# A nanobody against a DUF4424 domain-containing protein

Let's begin with the surface our binder covers. It belongs to a DUF4424 domain-containing protein from Planctomycetota, and it brings together a loop near the N terminus, a stretch rich in aromatic residues and arginines, and a strand with backbone available for hydrogen bonding.

The target sequence is: MKKLKYLCLFLFLNFAISFPVTSEASQVDFGWSAPEYFLNNEGSEDERKYLIWVFSIKNTIDTEITIPVATMLSTDTDNYYAAKYIPEIAEKVSENGEKYLSSDKMKGEYGPGVTRKGIAIFEDIDPYAQKLNIFMTGLSHFFFWRWRLSDYSYKITYKRSGSKWILEEHGFSKDNSHRNHVDKFKGAQPDINYWP

Our starting nanobody is: QVKLQESGGGLVQPGESLTLSCAVSVRDFSSVSFGWYRQAPGKQREMVASIGDDGGTYYLDSVKGRFTVSRDNTKNTVKLQMNSLKPEDTAIYYCNALRWEGDLLRQYWGQGTQVTVSS

A model of the two together, with the target as the first chain:
Amino acid sequence: MKKLKYLCLFLFLNFAISFPVTSEASQVDFGWSAPEYFLNNEGSEDERKYLIWVFSIKNTIDTEITIPVATMLSTDTDNYYAAKYIPEIAEKVSENGEKYLSSDKMKGEYGPGVTRKGIAIFEDIDPYAQKLNIFMTGLSHFFFWRWRLSDYSYKITYKRSGSKWILEEHGFSKDNSHRNHVDKFKGAQPDINYWP
Amino acid sequence: QVKLQESGGGLVQPGESLTLSCAVSVRDFSSVSFGWYRQAPGKQREMVASIGDDGGTYYLDSVKGRFTVSRDNTKNTVKLQMNSLKPEDTAIYYCNALRWEGDLLRQYWGQGTQVTVSS
Repeated sequence: MKKLKYLCLFLFLNFAISFPVTSEASQVDFGWSAPEYFLNNEGSEDERKYLIWVFSIKNTIDTEITIPVATMLSTDTDNYYAAKYIPEIAEKVSENGEKYLSSDKMKGEYGPGVTRKGIAIFEDIDPYAQKLNIFMTGLSHFFFWRWRLSDYSYKITYKRSGSKWILEEHGFSKDNSHRNHVDKFKGAQPDINYWP
Repeated sequence: QVKLQESGGGLVQPGESLTLSCAVSVRDFSSVSFGWYRQAPGKQREMVASIGDDGGTYYLDSVKGRFTVSRDNTKNTVKLQMNSLKPEDTAIYYCNALRWEGDLLRQYWGQGTQVTVSS
């Protein structure tokens, strides 16, 4: 009997938004958790390791807005990963009453004060990668209002530290590599139709 | 690393003018983009005017022709000339800066200056 197995499961299923990005002038609040590994079916022949990343988007203004949303991941080893929605995994992560949406269900119309919480699930991350970049695309217009209409992705960079990913830096970025390298994506196709 | 300090706010009568000034402390002023935002009580904060590092400007429709944003790259100042002021222009006005730091865009805010147009 593996008592520690049950204890570890409880600890990994409670995600908290750790790094809210807010501004008095932005029309949205954006927050996210550290990416963490989830070991499904641990100890069995069907054991699979997933990288889990959860995030929230809130309309902070008193009118309805339409928010495009796309999430992608890249590594320092030049690999690109589309966010997936895996119902079994999303359900296990949300055992504490949280409901997480896929990236494609995160986009659309947000009424005043509406918050949505999403989950991005990544498979088969290159085991030799020492850095991850998570790209959240679609938010820049709500942070910069009518100034610059360029669609910059919000880039979050993590450095490997053993089995953990440690936040290195984050911000709206010039890096468009995730849009220009569709041929480098592993597995599922990226959601390039995030614009409403 | 970027500091913004607004000045020039005050109480004025309708039809009068004010000039807001933003003193900017930064190493590379000429490559930074600036904006003026305002927030009235009970209202959302909104961009009023912006000026890019290329000198290009943008104005909120309700202030076009009355407000002029400018920058002085030798004095490291950004100004908002506000003419024909109306009671609906009453707000706290904030200076804003956008600066590329490596590949990342950083945003900086001043503390704001009050403009009150009596009715």

Numbering runs sequentially along each chain, with no antibody scheme. Every structure and binding outcome here comes from computation, not measurement.

At the start, the binder's framework rests against target E24, A25 and W145, and CDR2 reaches target R146. CDR3 covers target F144 and Y152 and follows the strand from target E169 into the loop at K174. A script chooses the mutations, and we compare each variant with the best design so far, the incumbent, from which it is made.

## CDR2 and the near side of CDR3

The G52D+W100F variant is predicted to engage the target more strongly than the starting design does. In CDR3, the smaller phenylalanine keeps the tryptophan's contacts with target Y152 and K174 but gives up S173. In CDR2, where glycine has no lasting contact, aspartate just reaches target R148, a plausible pairing of opposite charges. This comparison cannot separate the mutations, and both go forward.

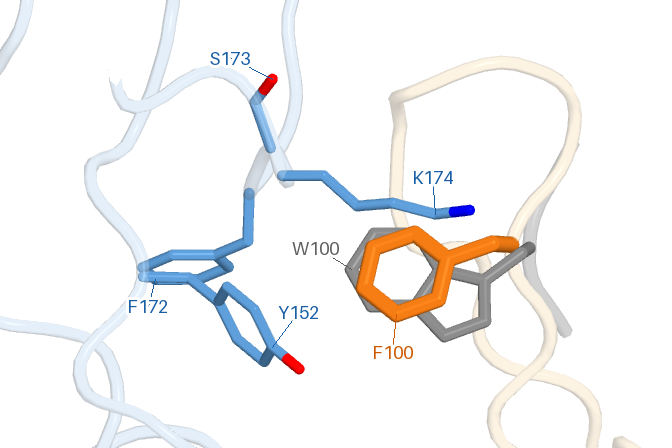
W100F is shown near target Y152, S173 and K174, with the old side chain gray, the new one orange and target residues blue. Here and below, any dashes link polar atoms that lie close in one sampled model; the text counts only contacts that most of the models share.

Relative to the incumbent, T57D+L98P greatly weakens the predicted association. Binder L98 lies against target F144, which proline only grazes, and position 57 loses its faint contact with target R148. The binder shifts: its F100 gains target S173, but its framework residues Q44 and E46 lose target S26 and W145. Proline may both remove hydrophobic surface and distort CDR3, though T57D could share the blame. We keep the incumbent.

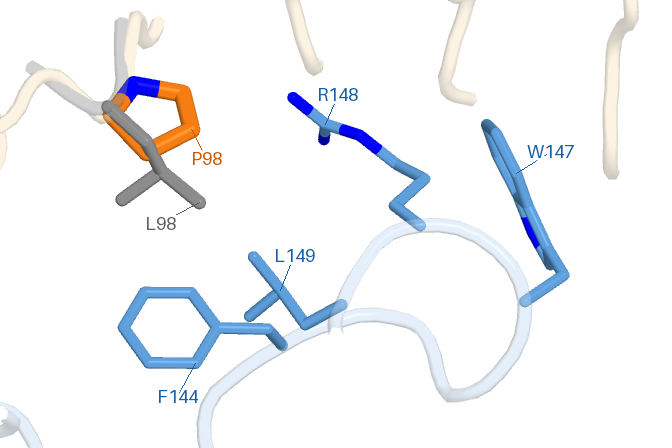
L98P is shown with target F144, W147, R148 and L149.

Following F100Y, we expect the target to be bound worse than by the incumbent. Both rings sit against target Y152 and K174, so the contacts do not explain the loss. Perhaps the added hydroxyl gives up water without adequate compensation. Phenylalanine stays.

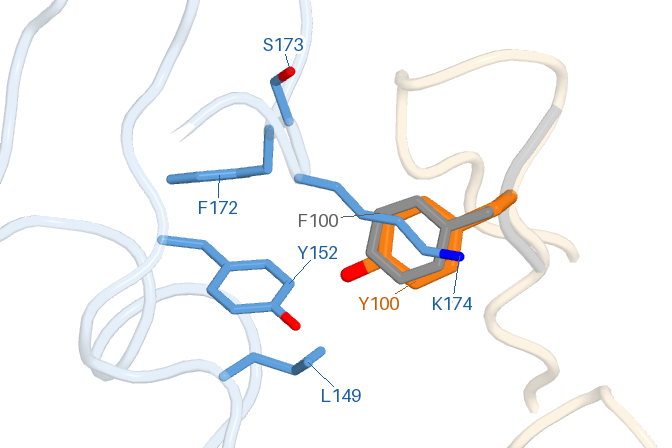
F100Y appears beside target L149, Y152, F172 and K174.

## CDR3 along the strand and the aromatic patch

The binder with L104V+L105W should, by prediction, bind far less avidly than the incumbent. Binder L104 normally lies across target E169, G171 and S173, while binder L105 nestles against target F144 and F172 and pairs its backbone with that of F172. The variant cannot be placed reliably, so we have no new contacts to inspect. Valine may be too short, or tryptophan too bulky. Both leucines remain.

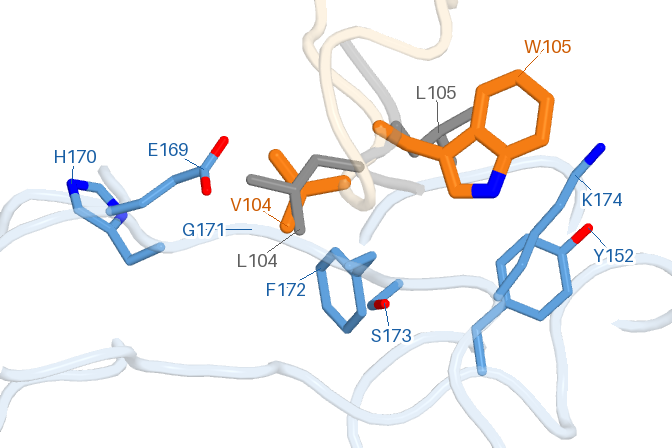
L104V+L105W is shown with target Y152 and the stretch from E169 to K174.

In the model, the L98G+F100L variant engages the target much less strongly than the incumbent does. Again, no trustworthy arrangement emerges. Glycine removes the side chain that covers target F144, and leucine replaces the ring that meets target Y152 and K174. Less packing and a more flexible loop could together unseat CDR3. Neither mutation is kept.

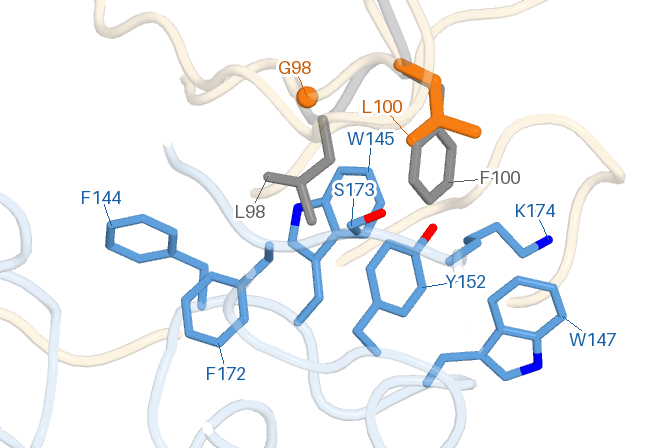
L98G+F100L is shown among target F144, W145, Y152 and K174.

Compared with the incumbent, G35S+L105S sharply weakens the computed association. Binder position 35 has no steady partner before or after. Serine at 105 keeps the backbone pairing and contact with target F172, and even adds a hydrogen bond to its backbone, but loses target F144. The binder moves, picking up contacts through Y58, F100 and L104 while shedding others through Q44, R45 and E46. A hydrogen bond seems a poor substitute for leucine between aromatic rings, although G35S may also matter. The incumbent stands.

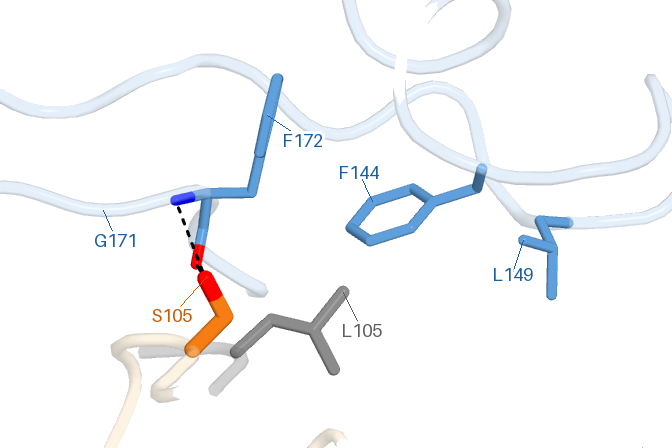
L105S is shown with target F144, L149, G171 and F172.

## The patch around target Y152 and K174

After F34L+F100L, the target is predicted to be bound worse than by the incumbent. Leucine at 100 holds on to target K174 but loses Y152, and the salt bridge from binder R45 to target E24 disappears. Position 34 makes no regular contact in either form, so any effect there is probably indirect. We discard the pair. Notice that F100L does more harm in company with L98G, which suggests that losing binder L98 carries its own cost.

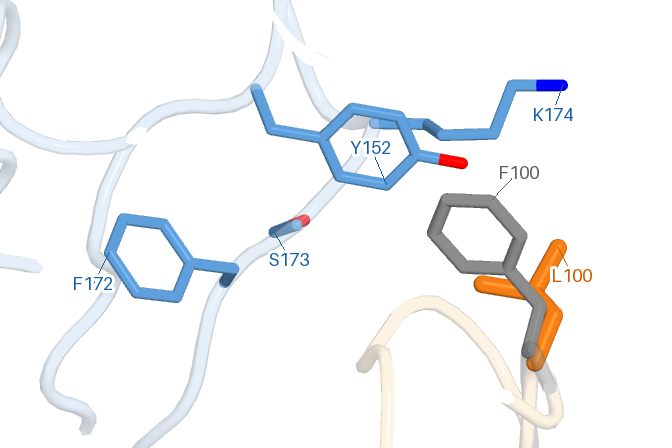
F100L appears beside target Y152, F172, S173 and K174.

The binder with F100Y+R106K is expected to bind far less avidly than the incumbent. Tyrosine keeps the ring's packing and adds a hydrogen bond to target Y152, while lysine preserves arginine's hydrogen bond to the backbone of target H170. Elsewhere, binder L104 gains target K155 and binder E46 loses target W145. Tyrosine is already unfavorable alone, but these contacts do not account for so large a drop. We carry neither mutation forward.

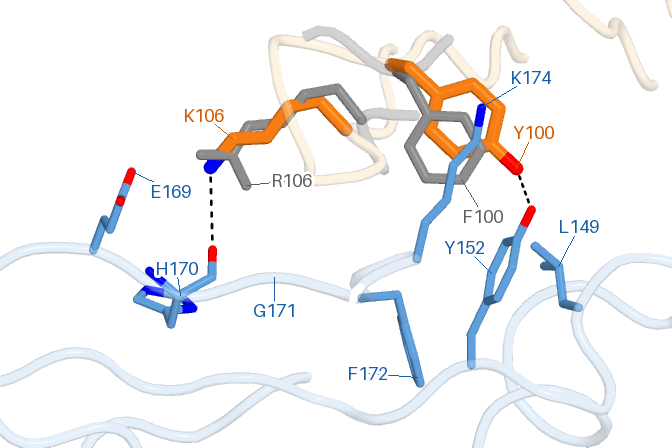
F100Y+R106K is shown with target Y152, H170, F172 and K174.

The F100W variant is modelled to engage the target about as strongly as the incumbent does. Tryptophan retains target Y152 and K174 and recovers S173, to no clear benefit, so F100 stays. This reversion also tells us about our first variant: with the two rings roughly equivalent here, G52D is the likely source of that gain.

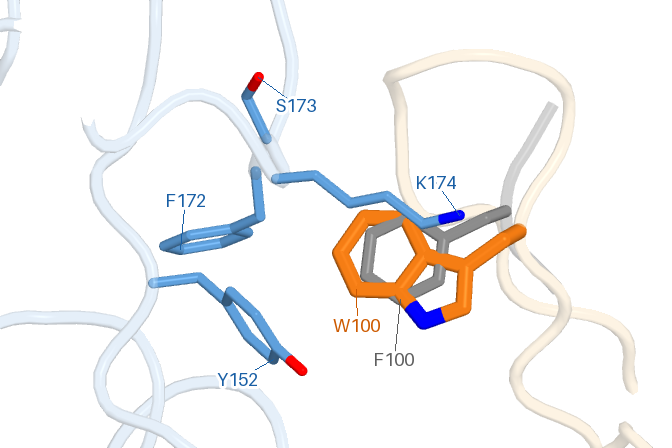
F100W is shown next to target Y152, F172, S173 and K174.

Relative to the incumbent, S50G+F100M weakens the predicted association. Methionine, like leucine, reaches target K174 but not Y152, consistent with a preference for a flat ring here. Binder D103 also loses its backbone pairing with target K174, and binder E46 leaves target W145. Position 50 has no persistent contact either way, though glycine could loosen CDR2. We set the pair aside.

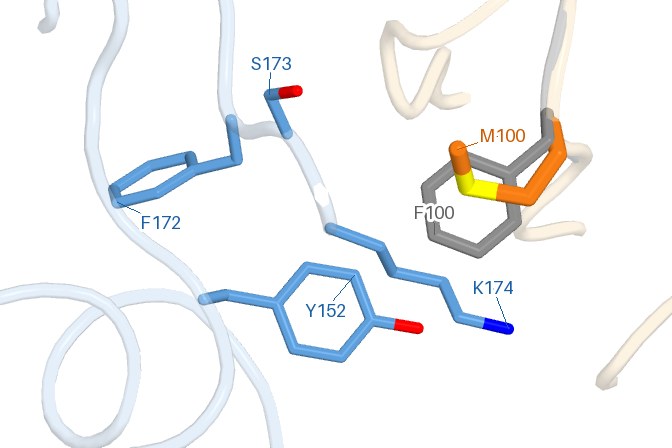
F100M is shown near target Y152, F172, S173 and K174.

## CDR1 and the turn and far side of CDR3

Following S31D, we predict that the target will be bound better than by the incumbent. Neither serine nor aspartate at this CDR1 position contacts the target steadily, but nearby binder S33 gains a hydrogen bond to target R146. The effect appears indirect: aspartate may settle the loop, or its charge may suit this arginine-rich surface from a distance. S31D joins the incumbent.

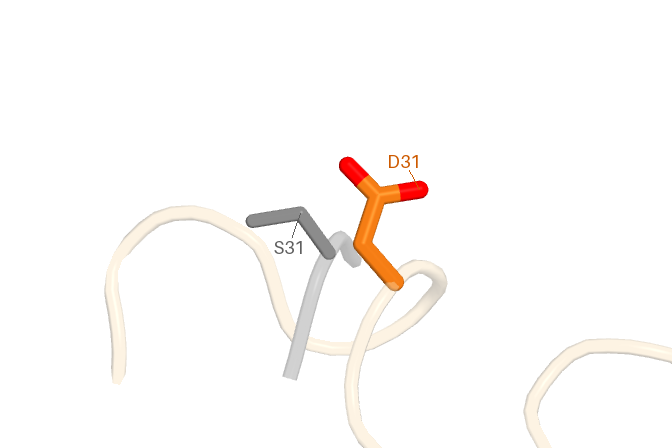
S31D is shown with no target residue close enough to draw.

The binder with R106K+Q107E should bind more avidly than the incumbent, according to the computation. In this background, neither arginine nor lysine at 106 has a steady partner. Glutamate at 107 lies against target F144 just as glutamine does, and binder W109 gains contact with target E24. Added negative charge may help, but neither mutation is tested alone. Both go forward, so R106K has now appeared in a losing pair and a winning one.

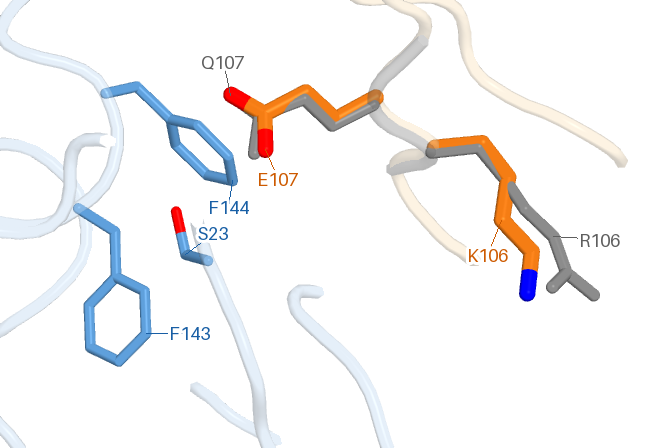
R106K+Q107E is shown with target S23, F143 and F144.

The S33A+G102D variant is predicted to engage the target less strongly than the new incumbent does. Alanine lacks the hydroxyl that bonds to target R146 and merely brushes that residue. Binder Y37 loses its hydrogen bond to the same arginine, and binder L105 loses target Y152. Position 102 goes from a glancing contact to a backbone hydrogen bond with target K174, which apparently cannot make up for the disturbance around R146. We keep S33 and G102.

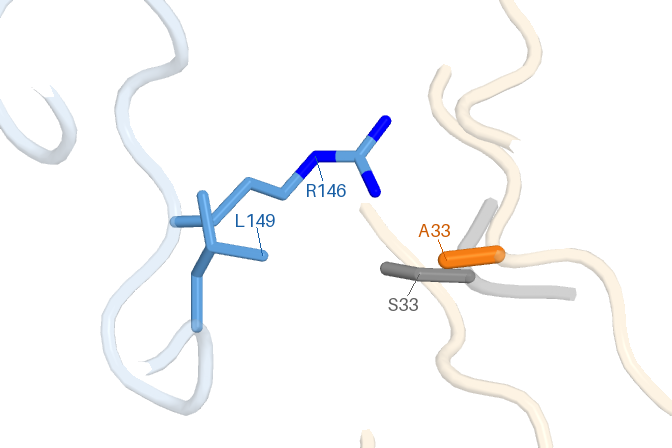
S33A is shown beside target R146 and L149.

Against the incumbent, D103Y+L104V greatly weakens the modelled association. Binder D103 forms a salt bridge with target K155, hydrogen bonds with S173 and a backbone pairing with K174, while binder L104 covers the adjoining strand. The variant has no dependable placement. Tyrosine cannot supply the salt bridge, which is one possible cause. But both variants containing L104V fail this way, so valine is also suspect. Neither mutation survives.

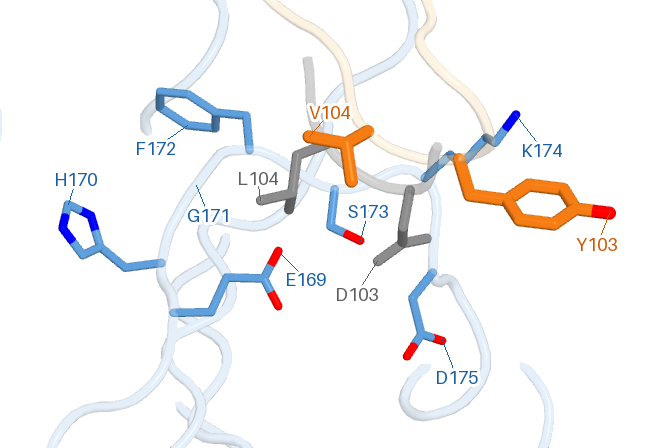
D103Y+L104V is laid onto the earlier design's pose, alongside target E169 through D175.

With V32T+F100W, the target is expected to be bound worse than by the incumbent. Tryptophan again adds target S173 to its contacts with Y152 and K174, but binder L105 loses target Y152. Position 32 has no stable contact in either form. Since F100W alone is about neutral in the earlier background, threonine may be disturbing CDR1, although the larger ring could also fit this incumbent less well. The pair is dropped.

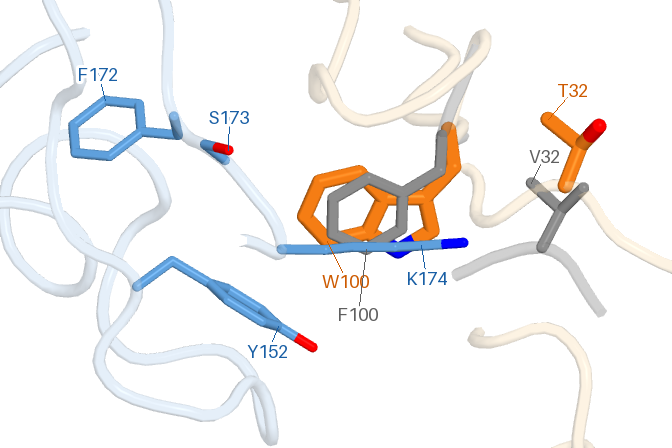
V32T+F100W is shown with target Y152, F172, S173 and K174.

## The interface as a whole

The best design carries S31D+G52D+W100F+R106K+Q107E. It is predicted to bind far better than the start, and its interface is modelled with confidence.

Its sequence is: QVKLQESGGGLVQPGESLTLSCAVSVRDFSDVSFGWYRQAPGKQREMVASIDDDGGTYYLDSVKGRFTVSRDNTKNTVKLQMNSLKPEDTAIYYCNALRFEGDLLKEYWGQGTQVTVSS

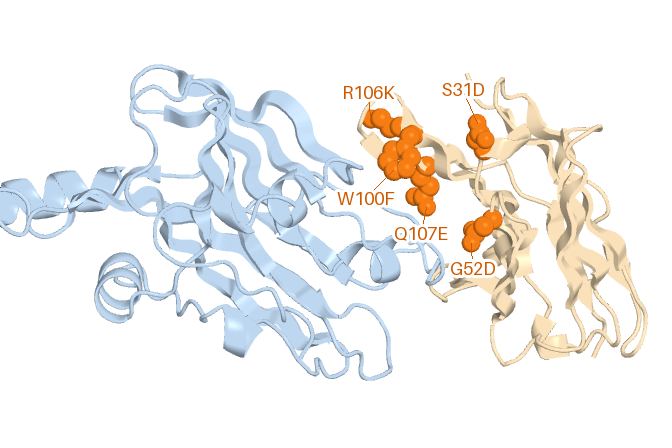
The final complex is shown with the target pale blue, the binder pale orange and the side chains that differ from the start as orange spheres.

So what does this target want? At its aromatic patch, the predictions favor hydrophobic side chains in CDR3: L98 against target F144 and R146, and L105 among target F144, Y152 and F172. At binder position 100, facing target Y152 and K174, they favor phenylalanine, with tryptophan comparable in one background. Along the strand they favor keeping L104, the acidic D103 and the loop's backbone pairing. Binder Y37, Q44, R45, E46, M47 and W109 provide a framework footing around target E24 to S26 and W145, though none is varied here.

Near the target's arginines, the predictions favor acids and hydrogen-bonding groups. In the final model, binder D52 and D54 form salt bridges with target R148, while binder S33, Y37, N96 and the F34 backbone bond to target R146. Binder D31 helps without a steady contact of its own.

The predictions argue against tyrosine at binder position 100. With the caution due to paired mutations, they also discourage leucine or methionine there, proline or glycine at 98, serine or tryptophan at 105, valine at 104, and removing the polar groups at 33 and 103. Overall, they favor preserving the hydrophobic fit of CDR3 and placing complementary charge around it.